The target is the effector-binding domain protein of a transcriptional regulator from Bacteroidales, and the binder was a 121-residue nanobody (VHH).

Target sequence: MAKVTDIMLLQQPEQMAIIVERCADMNSLGQHIGEGFMRIGTYLKEMNELPSDIPFVEYPAYEEMTTDKIQMVIGFYTANPLPDKGDMRSIIIPSRKVVVCLHKGSYDELANLYNEMAAWIKIKGYEPTGTSVEHYYTGPEVPEKEHVTRVVMPLK

Starting nanobody: QVQLQESGGGLVQPGGSLRLSCAASGRTLSTFDVSWFRQAPGKEREFVAVARAIGGKTFYADSVQGRFTVSRDDAKNTVYLQMNSLKPEDTAVYYCAIWRGPPPAGGETYWGQGTQVTVSA

Structure prediction before any mutation:
């Protein structure tokens, strides 16, 4: 079963993050994400900071993406604000109501979960923002079927 | 592994129509975004259309909007590109490609071999 949890409604607390924004196409998407994680990881190490949660990629308008225009926010959560550096920015993510589900399986199966979560939101009468956030518990060293991803969809 | 095979290309007069097919083996297409790209001689490969797995939406390059339609038949594991009102500038090798969402190390893209479309004046 690809879902590890039920689809849940939660109040996500305020969080701090260090992020970089990118616009990519499908051929460059993975390069941008990898570079983003590496750059932020290096910056955190330079500042003697550890991330306070697993790495994430936010898609601000996931239903409106095309394979040649993929807007992304690449980030790590932090316990403390950090100085901005170049295009890396320290931000505060406000407390917000979210719909969450954990997925075990290959990334190419995530579309099924996305569609299920969107249907759940509609049936429950909530209003989504159009944003999704993927949190990666596992890296590329893990077999495809063993990936664990937390998908978060903020509500208005 | 996934193998993609395009078909349906050929020679057509301006204003004519063609339907391209992209058949997949090795994996089901239902959870992938499936895209069409094209490459004219001496030019870079450019985006044409995409059939999204999420939400079922389709998107098109401005140059083909209103003339081309992408669709998918998940039961046949096939994606189609219906090309109407063809123009000489649509002449290119057309490729289908699939993309599976972003892992931390990057997504994988799989490409077909291409099918030639020629629109002769």

The target site spans a helical stretch from L29 to F37 with the preceding M26 and N27, a loop from Y62 to D68, a helical stretch from Y107 to A118, and residues around Y136 and E144. Numbering is sequential along each chain rather than by an antibody scheme. All structures and binding outcomes here were computed, and none was measured. Each trial changed the baseline, meaning the best design up to that point.

## Trial 1: I54F

I54 lay in the binder's CDR2 and had no assignable contacts, because the starting design could not be placed reliably on the target. Predicted affinity rose sharply with I54F, which became the baseline. F54 packed against target Y62, E63, Y114, N115 and A118. A broad aromatic ring probably suited this tyrosine-lined patch, anchoring CDR2 between the loop and the helix.

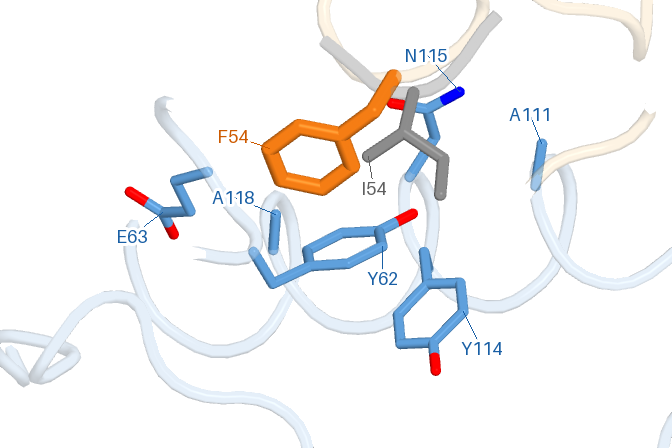
I54F beside target Y62, E63, A111, Y114, N115 and A118, with the old side chain in gray, the new in orange and target residues in blue. In every panel, a dashed line is a polar contact in that particular model; only those that persist from model to model count as bonds in the text.

## Trial 2: G55L

The neighboring binder residue, G55, hydrogen-bonded through its backbone to target N115. G55L scored above the baseline and was carried forward. Leucine kept that bond and added packing on target N115 and A118, a plausible source of the gain. Elsewhere, binder R100 formed a salt bridge with target D108, while binder K57 lost its bridge to target E63 and binder W99 left target T67 and I70.

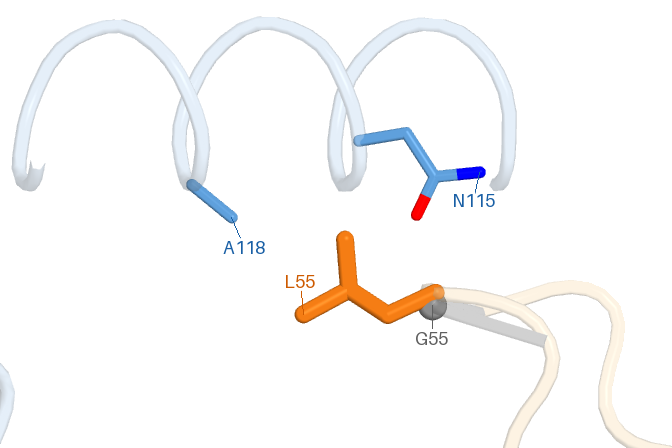
G55L with target N115 and A118.

## Trial 3: F32H

In CDR1, F32 rested against target D108. F32H left predicted affinity essentially unchanged and was not adopted. Histidine packed on the same aspartate, suggesting that either flat ring could serve. The K57 and W99 contacts lost in trial 2 returned, while binder P104 lost its packing on target F37.

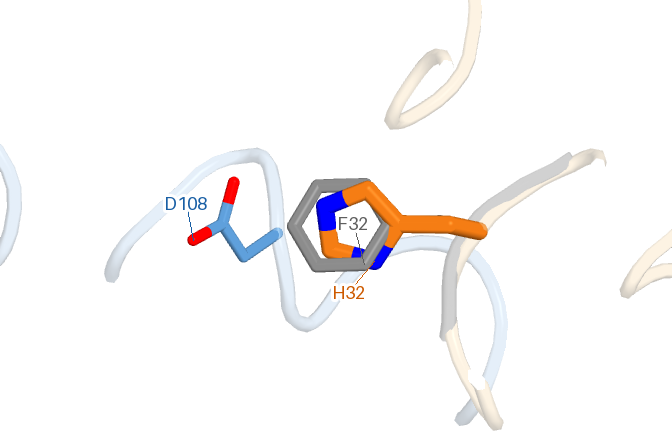
F32H with target D108.

## Trial 4: W99L

W99, in CDR3, packed on target M26 and L29. The calculation favored W99L, and it entered the baseline. Leucine touched the same residues, while binder F54 reached target M153 and binder K57 regained its salt bridge with target E63. The smaller aliphatic side chain may have satisfied this nonpolar patch while letting the binder settle more closely, although the local contacts alone did not explain the gain.

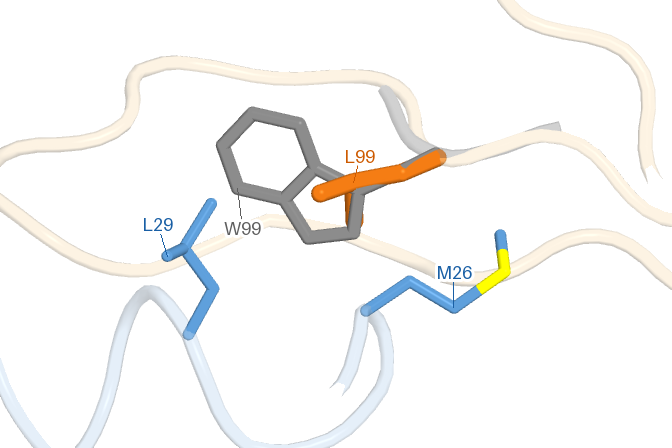
W99L with target M26 and L29.

## Trial 5: P103L

P103 of CDR3 lay against target I33. P103L scored about level with the baseline, so proline stayed. Leucine only grazed target L29, G30 and I33, and binder F54 lost contact with target M153. The larger side chain apparently found no pocket to fill.

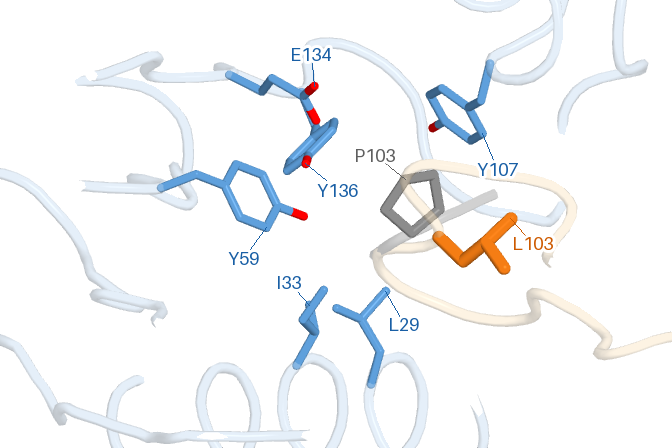
P103L with target L29, I33, Y59, Y107, E134 and Y136.

## Trial 6: F54V

Binder F54 now packed on target Y62, E63, Y114, A118 and M153. With F54V, predicted affinity fell steeply, and the change was discarded. Valine touched target Y62, A111 and Y114. Binder L55 shifted from target N115 and A118 toward E63, and the salt bridge from binder K57 to E63 broke. A short, branched side chain probably could not span the patch and hold its neighbors in place as the ring had.

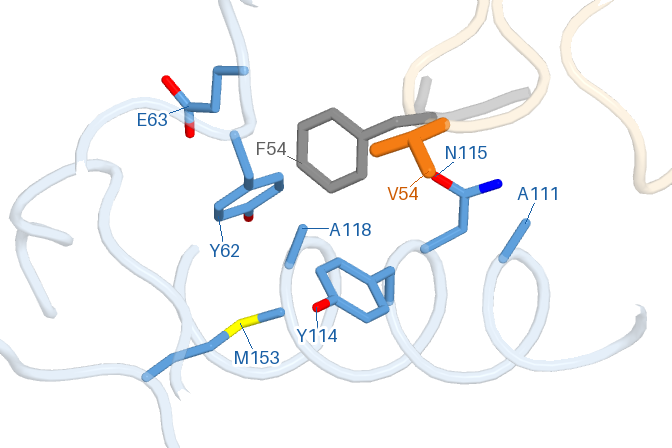
F54V with target Y62, E63, A111, Y114, N115, A118 and M153.

## Trial 7: R52I

R52, in CDR2, hydrogen-bonded to the backbone of target Y62 and M65 and packed on M65. R52I was strongly disfavored by the calculation and was dropped. The variant had no reliable pose from which to read contacts. Isoleucine lacks arginine's reach and side-chain hydrogen-bond donors, so it presumably could not secure the exposed backbone of this loop.

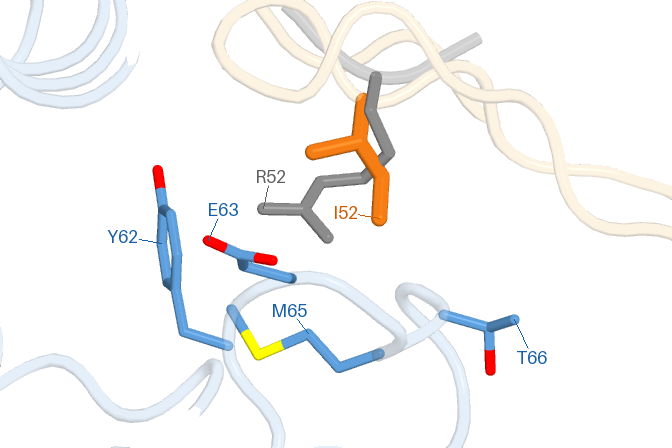
R52I laid onto the earlier design's pose, with target Y62, E63, M65 and T66.

## Trial 8: S35I

S35, at the end of CDR1, made a hydrogen bond with target T67. S35I scored far below the baseline and was rejected. Isoleucine packed on target M26 and T67 without the hydrogen bond. Binder T109 gained contact with M26, but binder F47 lost target T66 and D68, and binder V50 lost T66. Nonpolar bulk in place of a small hydroxyl probably pushed the target loop away.

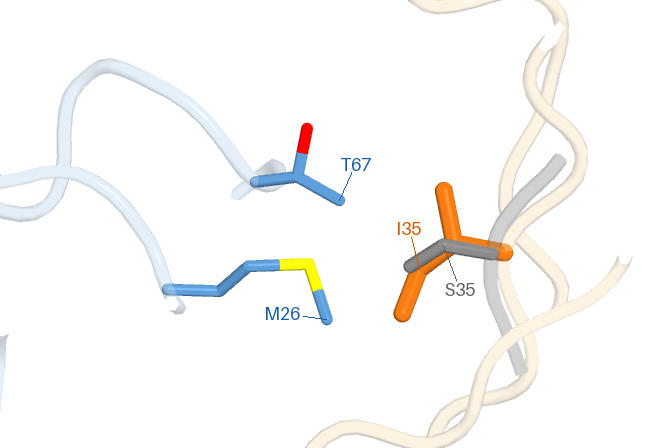
S35I with target M26 and T67.

## Trial 9: R100S+P103G

In CDR3, R100 formed salt bridges with target D108 and E144, and P103 packed on target I33. R100S+P103G was computed to be favorable, and both changes joined the baseline. S100 hydrogen-bonded to D108, while G103 made only glancing contact with target I33, Y107 and Y136. Binder T109 picked up target M26, and binder F54 lost target M153. Smaller residues may have eased the fit of the loop, but neither change was tested alone, so the credit could not be divided.

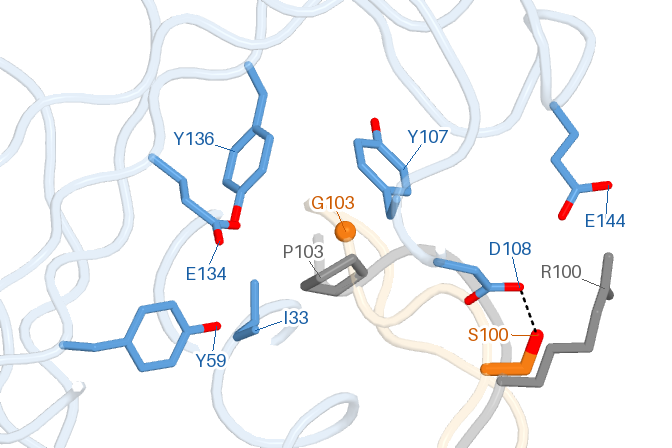
R100S+P103G with target I33, Y59, Y107, D108, E134, Y136 and E144.

## Trial 10: S35K

Binder S35 still held its hydrogen bond to target T67. Predicted affinity fell with S35K, and serine was retained. Lysine packed on target M26 and bonded to the T67 backbone. Binder F47 gained contact with T67, but binder R52 lost its bond to the backbone of target M65. Together with S35I, this suggested that the position had little room for a larger side chain, whether polar or not.

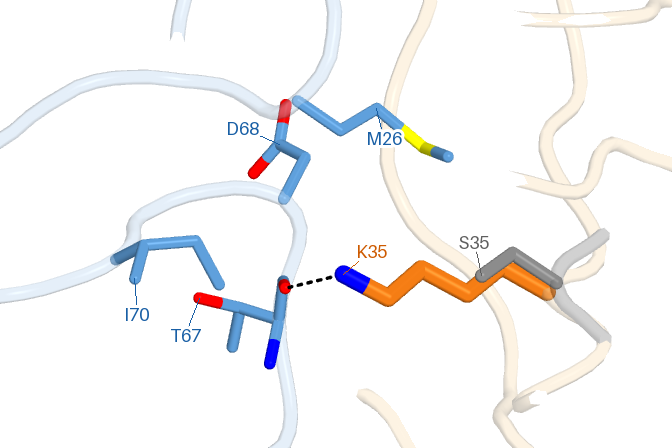
S35K with target M26, T67, D68 and I70.

## Trial 11: G101I

G101 of CDR3 made a backbone hydrogen bond to target D108. G101I was computed to be highly unfavorable and was not kept. Isoleucine packed on target L110, A111 and Y114, but the bond to D108 was gone. Glycine probably allowed a close approach or backbone shape that a branched residue could not reproduce, even with added nonpolar contact.

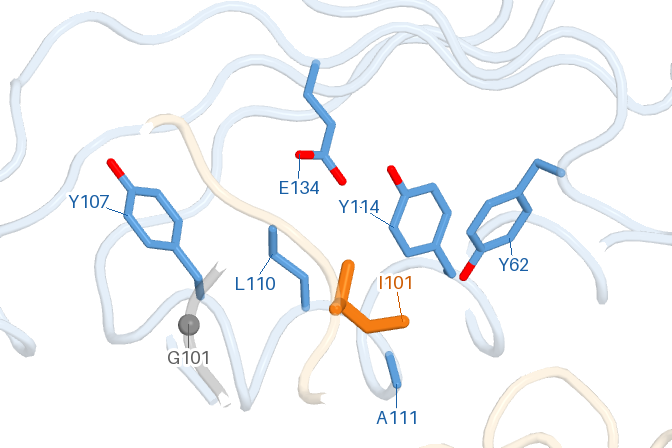
G101I with target Y62, Y107, L110, A111, Y114 and E134, the old binder laid onto the new pose.

## Trial 12: P104A

P104, in CDR3, sat against the aromatic target residues F37, Y107 and Y136. P104A scored below the baseline, which stood. Alanine retained only Y136, binder G101 lost its bond to target D108, and binder E108 came near the like-charged target E144. New packing of binder F54 on target M153 and binder W111 on target M26 did not compensate. Proline likely both filled the aromatic pocket and shaped the loop.

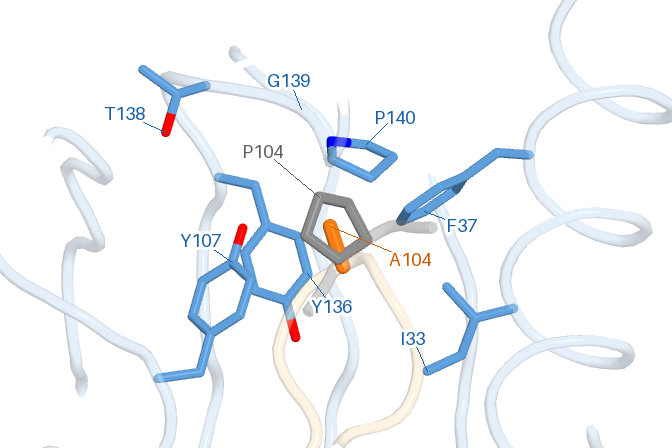
P104A with target I33, F37, Y107, Y136, T138, G139 and P140.

## Trial 13: F54L

In this baseline, binder F54 contacted target Y62, E63, Y114 and A118. F54L brought a large fall in predicted affinity and was set aside. The variant could not be placed with confidence. Since isoleucine and valine had also fared poorly here, the patch appeared to need a flat ring rather than hydrophobicity alone.

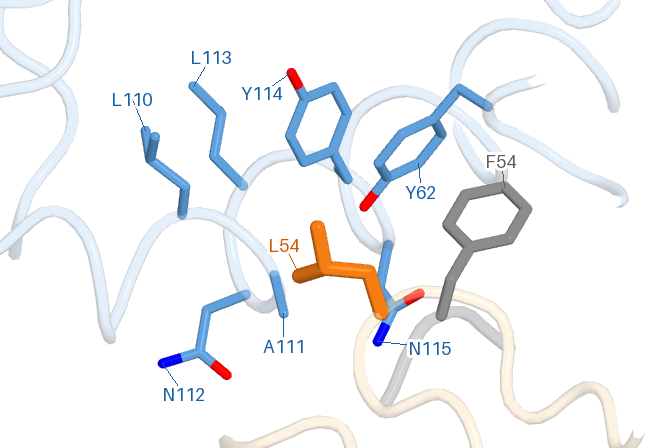
F54L laid onto the earlier design's pose, with target Y62, L110, A111, N112, L113, Y114 and N115.

## Trial 14: F54W+P104I

Binder F54 packed on target Y62, E63, Y114 and A118, and binder P104 on target F37, Y107 and Y136. The calculation heavily disfavored F54W+P104I, and neither change was kept. Tryptophan preserved the phenylalanine's contacts and added target M153, whereas I104 left the aromatic pocket and merely brushed target L29, Y59 and E134. Binder S100 gained packing on target D108 and binder G103 a backbone bond to target Y59, but binder G101 lost its bond to D108 and binder K57 its salt bridge with target E64. The CDR3 rearrangement was a plausible cause, although the pairing left the effect of tryptophan unresolved.

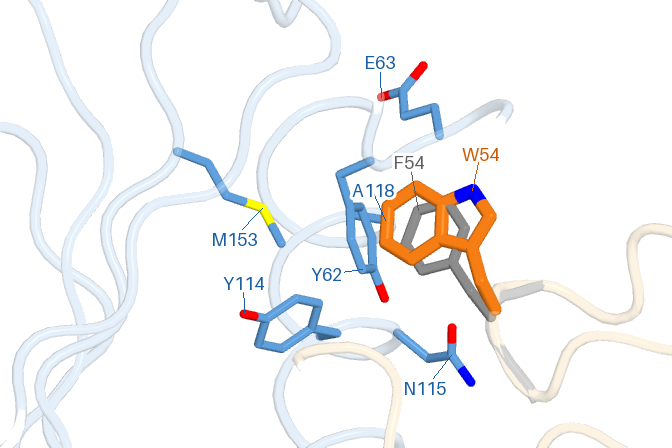
F54W with target Y62, E63, Y114, N115, A118 and M153.

## Trial 15: G107L

Binder G107, in CDR3, had no persistent contact with the target. Predicted affinity fell markedly with G107L, so glycine remained. Leucine packed on target L29 and G30, and the contacts did not explain the loss. The loop may have needed glycine's conformational freedom at this point.

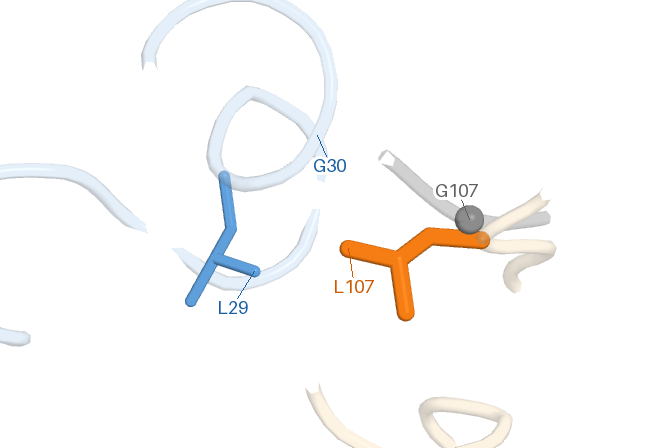
G107L with target L29 and G30.

## Trial 16: V50A

V50, in CDR2, packed on target T66. V50A was computed to be unfavorable and was not adopted. Alanine scarcely reached T66, although binder R52 gained a hydrogen bond to target Y62 and binder T109 one to the backbone of target M26. The shorter side chain probably left a gap against the target loop.

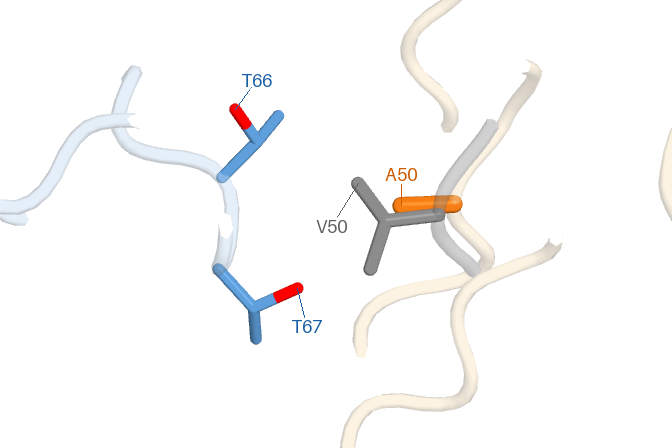
V50A with target T66 and T67.

## Overall best design

The best design came from trial 9 and carried I54F+G55L+W99L+R100S+P103G. It scored far above the starting nanobody and had a confidently predicted interface.

Final nanobody: QVQLQESGGGLVQPGGSLRLSCAASGRTLSTFDVSWFRQAPGKEREFVAVARAFLGKTFYADSVQGRFTVSRDDAKNTVYLQMNSLKPEDTAVYYCAILSGPGPAGGETYWGQGTQVTVSA

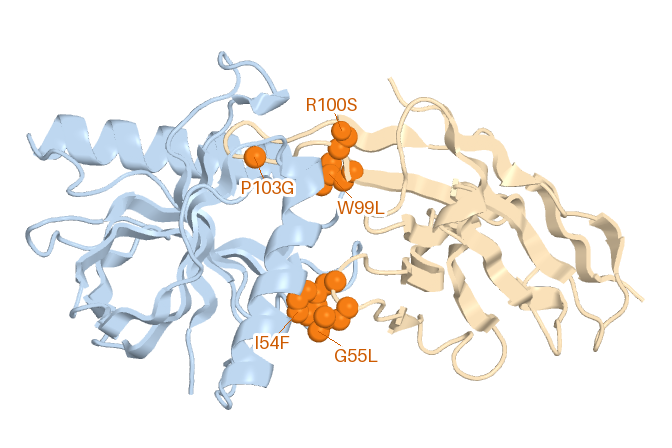
The whole final complex, with the target in pale blue, the binder in pale orange and side chains that differ from the start as orange spheres.

## What the predictions favor

The predictions favored an aromatic anchor, phenylalanine, at binder position 54 against target Y62 and Y114, with leucine at 55 covering target N115 and A118. Along the target loop from Y62 to D68, they favored binder arginine at 52 for backbone hydrogen bonds, a small serine at 35 beside T67, and valine at 50 against T66.

In CDR3, the calculation preferred leucine to tryptophan at 99, by target M26, and proline at 104, among target F37, Y107 and Y136. Target D108 was met by hydrogen bonds from binder S100 and the G101 backbone, and by a salt bridge from binder R27, which also paired with target E144. Serine at 100 and glycine at 103 were supported only as a pair, while binder positions 32 and 103 each tolerated a substitution.

The changes to avoid, by these predictions, were aliphatic residues at binder position 54, loss of the arginine at 52, trimming at 50 or 104, and added bulk at 35, 101 or 107. New nonpolar contacts did not pay when they came at the expense of existing hydrogen bonds or loop glycines.